# Substitutions in a minibinder against an ABM domain-containing protein

The target was an ABM domain-containing protein from Opisthokonta.

Target sequence, possibly one domain of the protein: MMRRCCGEMDSSSRASDDSIHSQQRFNKIHQRILPRQQFNSYLGNLFIMVYTIVVHLYAKDDQECIDKLSAKLIEASRVYSKDQETISWFVMQDIKDPRAFTIVERYEQESSQKYHLENPYWKTFDPYVIPLLEKPMDLRRLEELDTSKDVVVPE

Starting binder sequence: NPGKTKKQKEEDAALKYLARRAIQHRKRMLQRLRRRGEVSPERERAILEKLARLERMAENPDIDQFQEIMDLMFEIWLLLMA

Here is the predicted structure of the unmutated complex.
């Protein structure tokens, strides 16, 4: 079942079965057992839907602003795509209107966005980008639909 | 599937769904590793071959294949975490 989280963080601290019997803990077999236990815990996360943010940016009608925005977005993509639990941070420009840019941010789950928000890179990104824009960013928050389901499309 | 009970058919469907969720997640993990340069071409090939096998098994899984599917999911996970 998909969880709706409005800023509440579940303690995902692992109630690990690694506490099973102290004798097993000192055994070299722990390394074999530990990866399997981590995998089993991970299986529960398979049913959490990807959280997506789509941002549209519109540059001022000035080639310098367009070029600066393009370059800064490319840098930001390389920085943010490395954040923990960030699936991707794609940047793109409209093929007909060079002033129009789009960011697609995909996170493992809604709470994963915290790692992006904790990245101090924003301190250079926001002040650089905002003056280049003709209008405020248009931001949409989305939950990925579950394409693993078999569905019948209504007529 | 002549001879299968309603329970067996429901178990097959649940296994299919689980495998599909796992395939999607494993593909996202691989794509991230590729973009970051954190997977060798050899390891990527091994992951893709196992993913293709899992996809074939997931097309019409039988609950009797549950352990085989879980083991394959684990093998792929180990390669991704390497």
């Amino acid at each position: 079942m998909m969880r709706r989280c409005c800023g509440e963080m579940d303690s995902s601290s692992r109630a690990s079965d690694d506490s099973i019997h102290s004798q097993q803990r000192f055994n070299k077999i722990h390394q074999r057992i530990l990866p399997r236990q981590q995998f089993n815990s991970y299986l529960g996360n398979l049913f959490i839907m990807v959280y997506t943010i789509v941002v549209h940016l519109y540059a001022k009608d000035d080639q310098e602003c367009i070029d600066k925005l393009s370059a800064k977005l490319i840098e930001a993509s390389r920085v943010y795509s490395k954040d923990q639990e960030t699936i991707s941070w794609f940047v793109m420009q409209d093929i007909k209107d060079p002033r129009a840019f789009t960011i697609v941010e995909r996170y493992e789950q809604e709470s994963s966005q915290k790692y992006h928000l904790e990245n101090p890179y924003w301190k250079t990104f926001d002040p650089y980008v905002i003056p280049l824009l003709e209008k405020p960013m248009d931001l949409r928050r989305l939950e990925e639909l579950d394409t693993s389901k078999d569905v019948v499309v209504p007529e | 599937n002549p001879g299968k009970t309603k329970k067996q058919k429901e178990e097959d469907a649940a296994l299919k769904y689980l495998a599909r969720r796992a395939i999607q997640h494993r593909k996202r993990m691989l794509q991230r590793l590729r973009r970051r340069g954190e997977v060798s071409p050899e390891r990527e090939r091994a992951i893709l071959e196992k993913l293709a096998r899992l996809e074939r098994m997931a097309e019409n899984p039988d609950i009797d294949q549950f352990q085989e599917i879980m083991d394959l999911m684990f093998e792929i996970w180990l390669l991704l975490m390497a």

All structures and effects on binding described here were computed predictions, not measurements.

## Trial 1: R20->K/F74->P

With R20->K/F74->P, predicted binding weakened sharply relative to the starting design. In the binder's first helix, R20 had formed a salt bridge with target D150 and a hydrogen bond to the backbone of target S148. In its third helix, F74 had rested against target P35, R36 and F39. The variant could not be placed reliably, so its contacts were unknown. Proline lacks the backbone NH that a helix uses for hydrogen bonding, making it the likelier culprit, though neither substitution was tested alone.

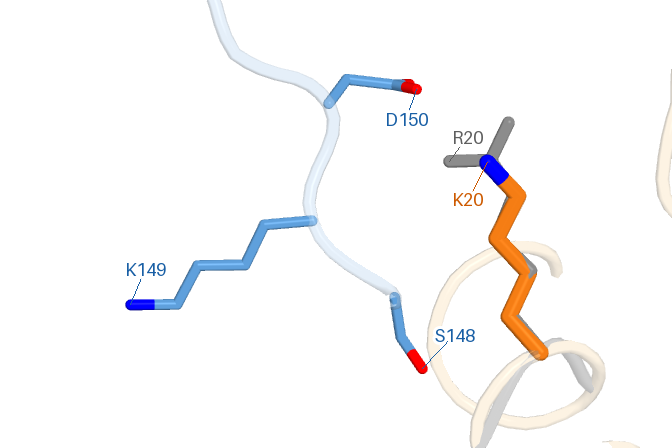
R20->K overlaid on the earlier pose, with the old side chain gray, the new one orange, and target S148, K149 and D150 blue. Each close-up shows one of several predicted models, with close polar atoms joined by dashes; a bond that most other predictions lack is treated as absent in the text.

## Trial 2: R21->K/Q24->P/H25->S

Relative to the starting design, R21->K/Q24->P/H25->S greatly weakened the modelled association. Binder R21 had paired with target D146 and hydrogen-bonded to the target backbone at L46 and I48. Binder Q24 had bonded to target T147 and S148, and binder H25 to target Y42. No dependable binding arrangement emerged. A proline within helix 1 may have distorted this whole stretch, although losing the arginine could also have mattered.

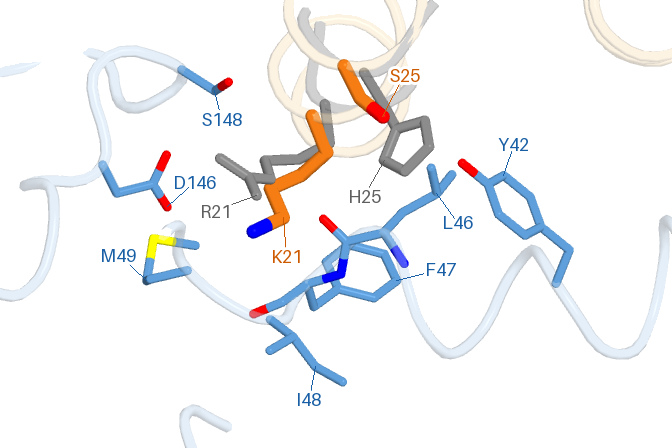
R21->K and H25->S overlaid on the earlier pose, near target Y42, L46, I48 and D146.

## Trial 3: R32->Y/F74->V

The pair R32->Y/F74->V underperformed the starting design in predicted binding. Binder R32 had donated hydrogen bonds to the target backbone at D83 and T86, whereas tyrosine simply lay against target D83 and Q84. The small valine at binder position 74 gave up the phenylalanine's packing and only grazed target Y42. The binder shifted, and its R35 left target F90 while gaining backbone bonds. Either substitution could have caused the decline.

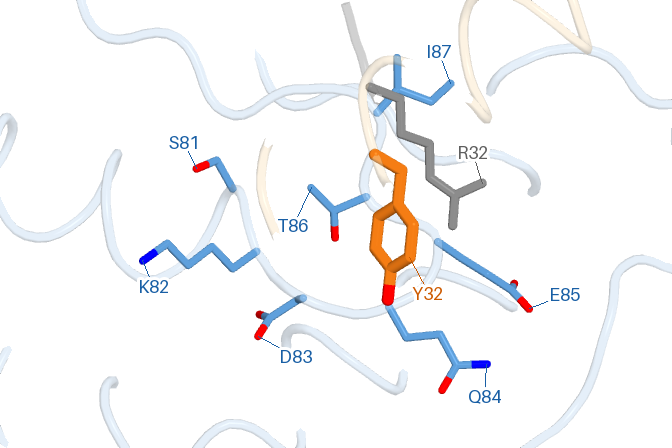
R32->Y beside the target stretch from S81 to I87.

## Trial 4: A22->L/Q24->R

What A22->L/Q24->R did was reduce predicted binding. In helix 1, the leucine reached target L43 and L46, where alanine had scarcely met L46. The arginine kept a hydrogen bond to target T147 but lost the glutamine's bond to target S148. Elsewhere, binder K16 lost its salt bridge with target D150, and binder R21 and R35 lost some packing. The added hydrophobic contact apparently did not cover these costs, and the starting design stayed in place.

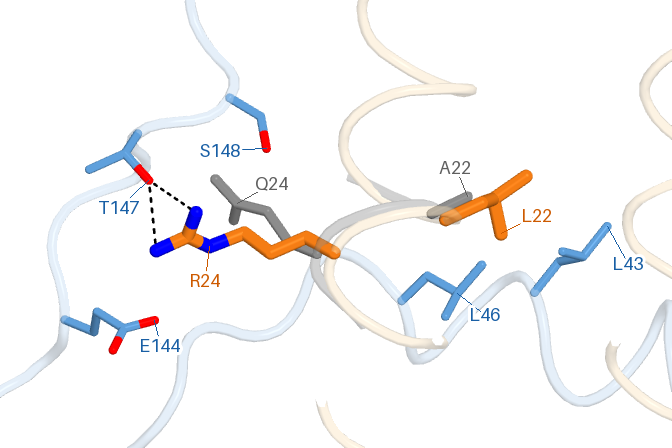
A22->L and Q24->R with target L43, L46, T147 and S148.

## Trial 5: Q24->Y/R36->Q

With Q24->Y/R36->Q in place, computed binding was stronger than for the starting design. Binder position 24 exchanged hydrogen bonds with target T147 and S148 for bonds with target R106 and E144. Tyrosine's hydroxyl can both donate and accept a hydrogen bond, which may suit these oppositely charged partners. Binder Q36 lost the arginine's bond to the backbone of target K82, and the binder settled into a different pose. The new contacts suggested tyrosine as the contributor without isolating it. Both substitutions were carried forward.

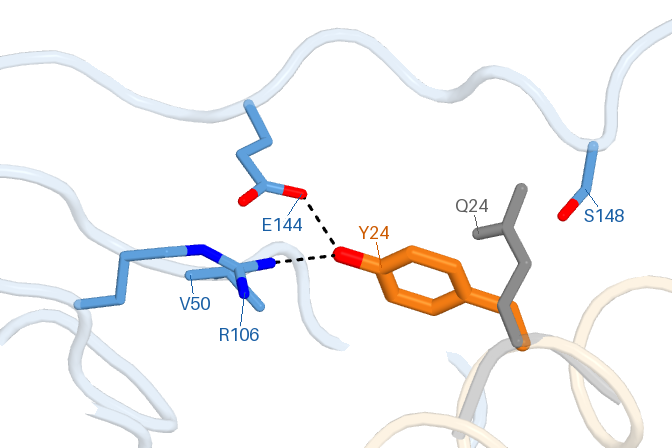
Q24->Y near target V50, R106, E144 and S148, with the old binder overlaid on the new pose.

## Trial 6: R26->M/F74->Y

With R26->M/F74->Y, predicted binding improved greatly. In the best design so far, with its shifted pose, binder R26 and F74 had each only brushed target Y42. Now the binder moved again: its M26 packed against target Y42, and its Y74 against target R36 and F39. Methionine offers a flexible, nonpolar surface to an aromatic ring, while tyrosine plausibly suits a patch that is partly aromatic and partly charged. Either or both may have helped, and both were kept.

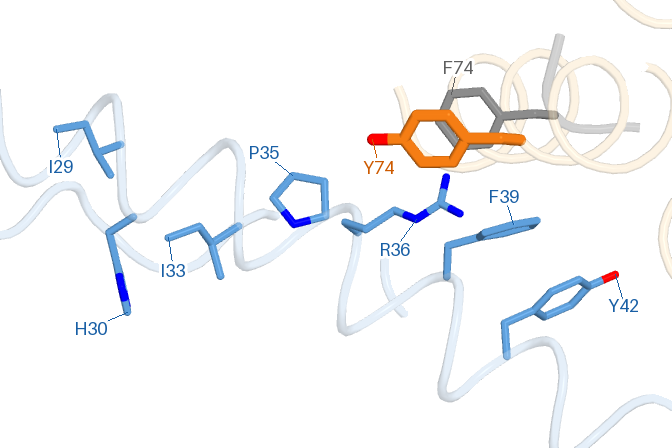
F74->Y among target P35, R36, F39 and Y42.

## Trial 7: Y74->Q/M81->Q

Relative to the best design so far, Y74->Q/M81->Q weakened the predicted association. Binder Q74 still touched target F39 but no longer lay against target R36. Binder position 81 made no lasting contact before or after. The loss of the broad ring at position 74 was therefore the simpler explanation, though an indirect effect of the other substitution remained possible.

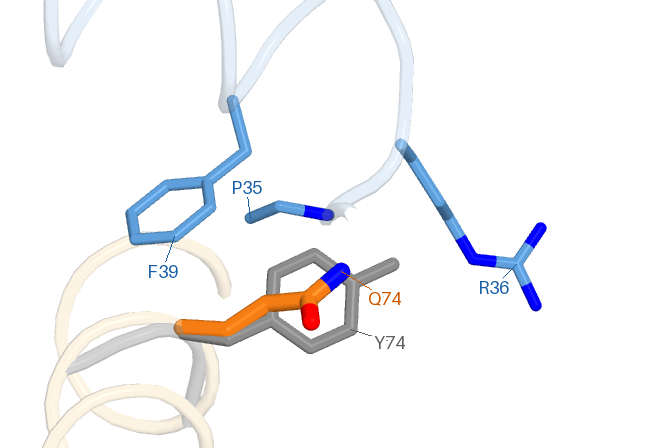
Y74->Q near target P35, R36 and F39, with the old binder overlaid on the new pose.

## Trial 8: R28->K/L33->R/R35->A

The set R28->K/L33->R/R35->A fell far below the best design so far in modelled binding. Binder R28 had leaned on target V50 and I87, while binder R35 had bonded to the backbone of target I87 and lain against target F90. Neither replacement held any steady contact, and binder position 33 had none in either form. Binder H25 also lost its hydrogen bond to target Y42. The later turns of helix 1 seemed to have lost much of their grip.

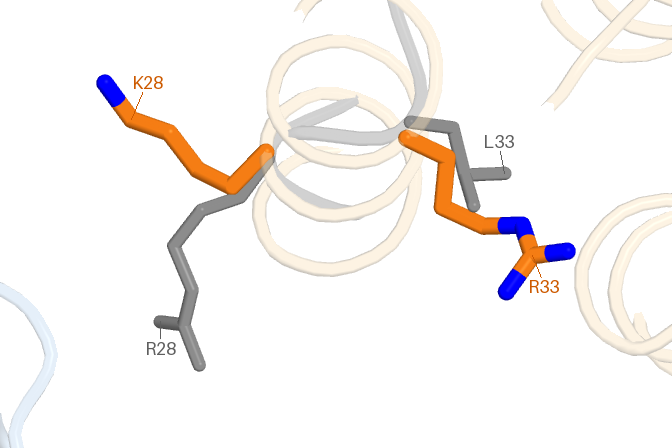
R28->K and L33->R, with the old binder overlaid on the new pose and no target residue near enough to draw.

## Trial 9: R21->T/L78->M/A82->S

The effect of R21->T/L78->M/A82->S was a large drop in predicted binding. Threonine at binder position 21 still met target L46 and F47, but lost the salt bridge to D146, the backbone bond to L46 and the packing against M49 and S148. Neighboring binder R20 also let go of target S148. Binder M78 made fuller contact with target P35, while the terminal serine stayed unengaged. Threonine was probably too short, as well as uncharged, to do the arginine's several jobs.

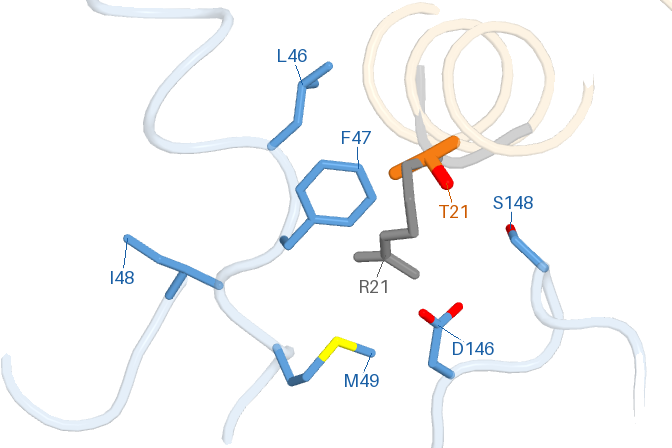
R21->T with target L46, F47, M49, D146 and S148.

## Trial 10: Y17->L/R35->K/M81->F

With Y17->L/R35->K/M81->F in place, binding was predicted to be weaker than for the best design so far. Binder L17 preserved much of the tyrosine's packing, but lost contact with target D146, including a hydrogen bond that its side chain cannot make. Binder K35 held neither target I87 nor F90, suggesting that positive charge alone was insufficient there. A new contact between binder F81 and target Y42 did not make up the difference.

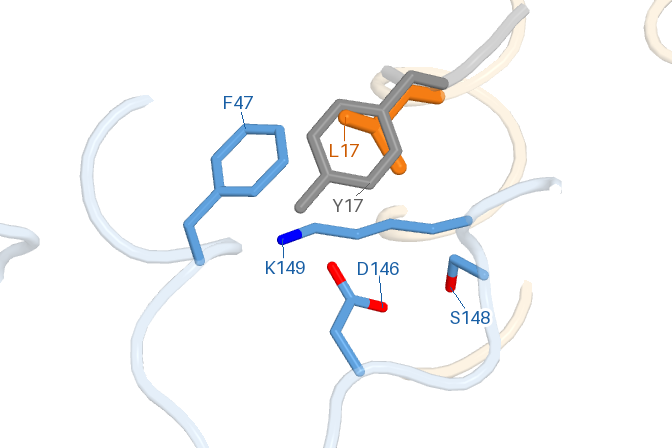
Y17->L with target F47, D146, S148 and K149.

## Trial 11: Y74->I/A82->L

With Y74->I/A82->L, computed binding weakened. Like glutamine in trial 7, isoleucine at binder position 74 kept target F39 and lost target R36. The binder's terminal leucine only skimmed target Q31. A polar and a nonpolar replacement had now lost the same contact, suggesting that the ring's reach and shape mattered more than hydrophobicity alone.

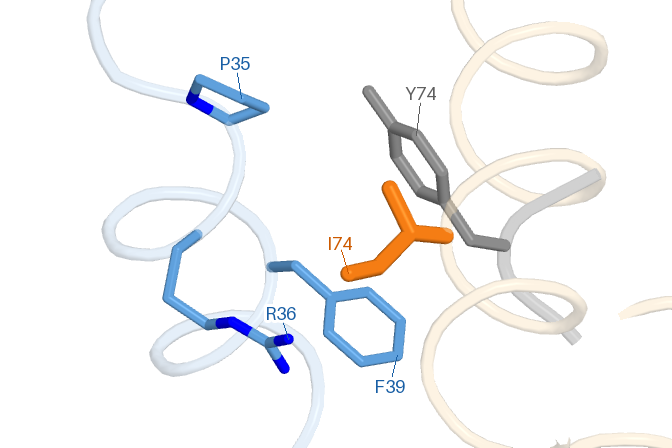
Y74->I beside target P35, R36 and F39.

## Trial 12: R21->D/R28->N

Compared with the best design so far, R21->D/R28->N severely weakened the modelled association. Binder D21 placed a negative charge near target D146, turning a salt bridge into a likely repulsion. Binder N28 stayed against target I87 and gained a hydrogen bond to target R106, while binder Y24 lost its own bond to that residue and engaged target M49 and V50. Binder L18 and M26 also lost their packing. Charge reversal was the most evident suspect, though these rearrangements may have contributed.

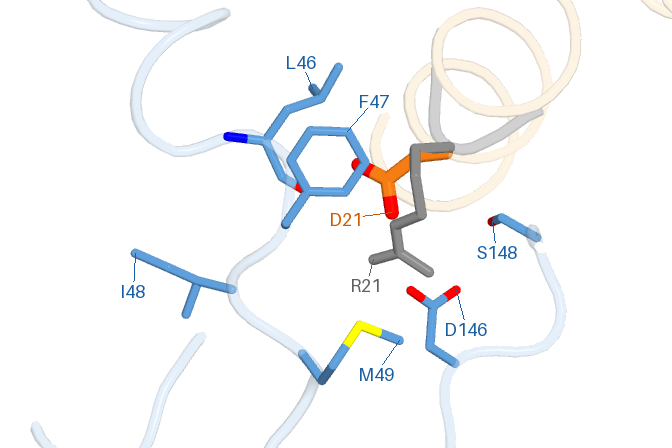
R21->D with target L46, F47, D146 and S148.

## Trial 13: H25->S/R28->T/D64->G

The set H25->S/R28->T/D64->G outperformed the best design so far in predicted binding. Binder S25 kept both the hydrogen bond and the packing with target Y42, while giving up target L46. Binder T28 kept target I87 but not V50, and binder position 64 had no stable contact either way. No contact was gained, so the contacts did not explain the improvement. One possibility was reduced repulsion from target R106, which had lain near binder R28 in the starting design. All three substitutions were carried forward.

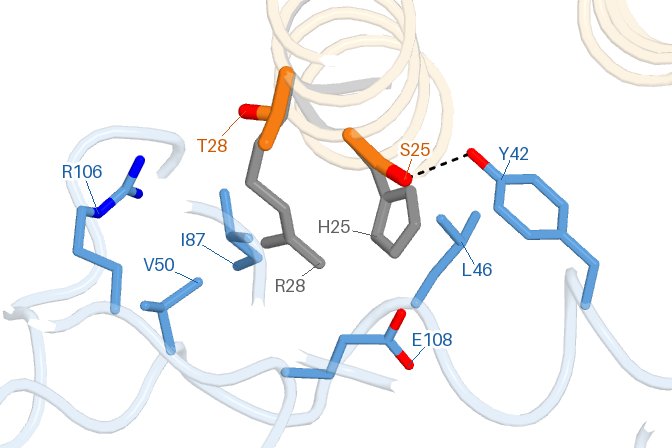
H25->S and R28->T with target Y42, L46, V50, I87 and R106.

## Trial 14: R32->N/R35->L

What R32->N/R35->L did was lower the expected binding. Binder R32 had been hydrogen-bonding to the target backbone at S81 and T86, whereas the shorter asparagine bonded at target I87 instead. Binder L35 kept contact with target F90, but its side chain could not replace the arginine's bond to the I87 backbone. This part of the target appeared to prefer long hydrogen-bond donors able to reach its backbone carbonyls.

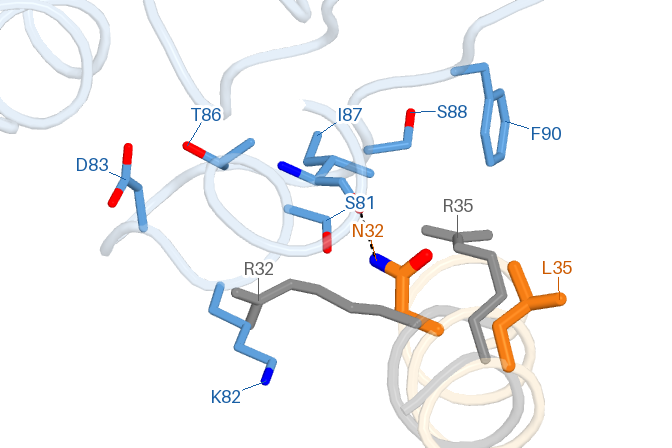
R32->N and R35->L with target S81, T86, I87 and F90.

## Trial 15: R35->H/Q36->R

With R35->H/Q36->R in place, modelled binding was weaker than for the best design so far. Binder H35 nestled against target S81, S88 and F90, and bonded to the target backbone at W89 rather than I87. The restored binder R36 bonded to the backbone of target S81 and K82, which glutamine had hardly reached. Binder Q31 also gained a bond to target R106. The interface looked richer, so the contacts gave no clear explanation, unless the lost I87 bond was especially valuable.

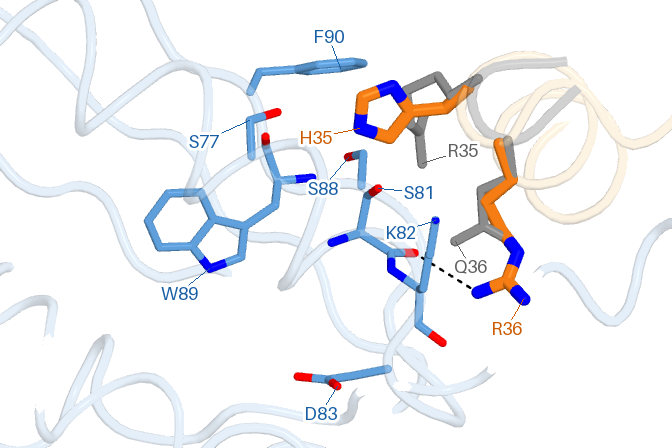
R35->H and Q36->R near target S81, K82, W89 and F90, with the old binder overlaid on the new pose.

## Trial 16: R21->K/R35->Y

With R21->K/R35->Y, predicted binding fell steeply. Binder K21 preserved the salt bridge to target D146 but lost the backbone bond to target L46 and the contact with M49. Binder Y35 stayed against target F90, with its backbone bond going to target V91 instead of I87. Arginine's flat guanidinium group can bridge several partners in a way that lysine's amine may not have matched, although the two substitutions could not be separated.

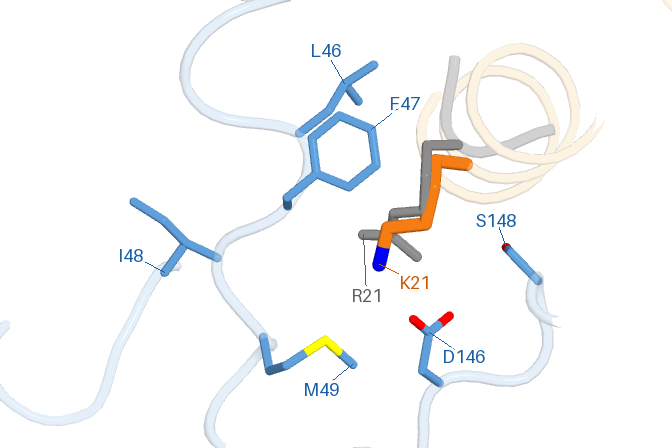
R21->K with target L46, F47, M49, D146 and S148.

## Trial 17: R21->N/R32->E/Y74->R

Relative to the best design so far, R21->N/R32->E/Y74->R greatly weakened the computed association. The variant had no trustworthy placement, so only the old contacts offered clues. Asparagine removed the charge with which binder R21 had met target D146. Glutamate could not donate binder R32's hydrogen bonds to the target backbone. Arginine at binder position 74 replaced the ring that had covered target R36 and F39. Disturbing three separate patches together probably left too little to hold the binder in place.

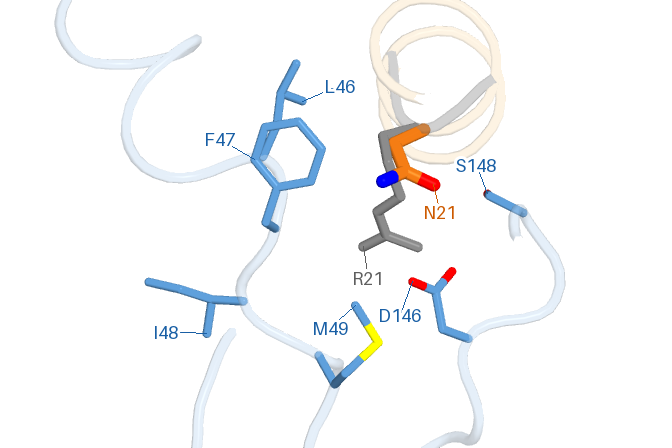
R21->N overlaid on the earlier pose, near target L46, F47, M49 and D146.

## The resulting design and what the predictions favor

The best design overall came from trial 13 and carried Q24->Y/H25->S/R26->M/R28->T/R36->Q/D64->G/F74->Y. It was predicted to bind far better than the starting design, with a confidently modelled interface.

Final binder sequence: NPGKTKKQKEEDAALKYLARRAIYSMKTMLQRLRRQGEVSPERERAILEKLARLERMAENPDIGQFQEIMDLMYEIWLLLMA

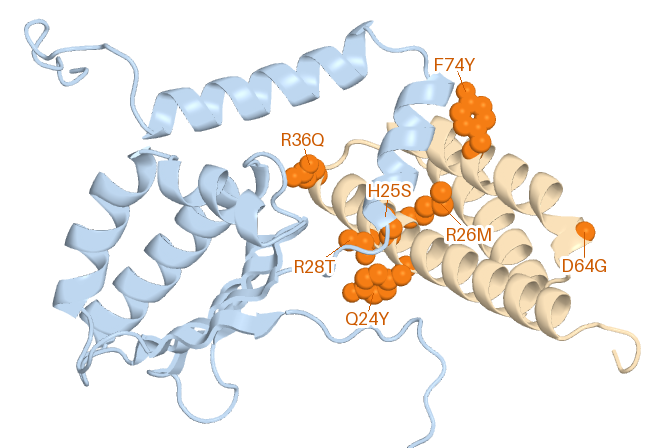
The whole final complex, with the target pale blue, the binder pale orange and the side chains that differ from the start as orange spheres.

Because every trial combined substitutions, preferences at single positions are inferences. Along binder helix 1, the predictions most consistently favored arginine at position 21, which joined a salt bridge to target D146 with a backbone bond at target L46 and broad packing. Every variant that replaced it fared far worse. They also favored arginines at binder positions 32 and 35, reaching the target backbone at S81, T86 and I87, with the latter arginine lying against target F90. Binder Y17 and L18 covered target F47, and binder K16 and R20 paired with target D150, though these were probed little or not at all.

In the middle of that helix, the predictions favored tyrosine at 24 for target R106 and E144, a small hydrogen-bonding residue at 25 and methionine at 26 for target Y42, and threonine at 28 for target I87. On helix 3 they favored tyrosine at 74 against target R36 and F39, flanked by the unchanged, hydrophobic binder residues M70, M73 and W77.

The predictions disfavored prolines within the contacting helices, negative charge facing target D146, nonaromatic residues at binder position 74, and replacement of binder R21 or R35, even by lysine.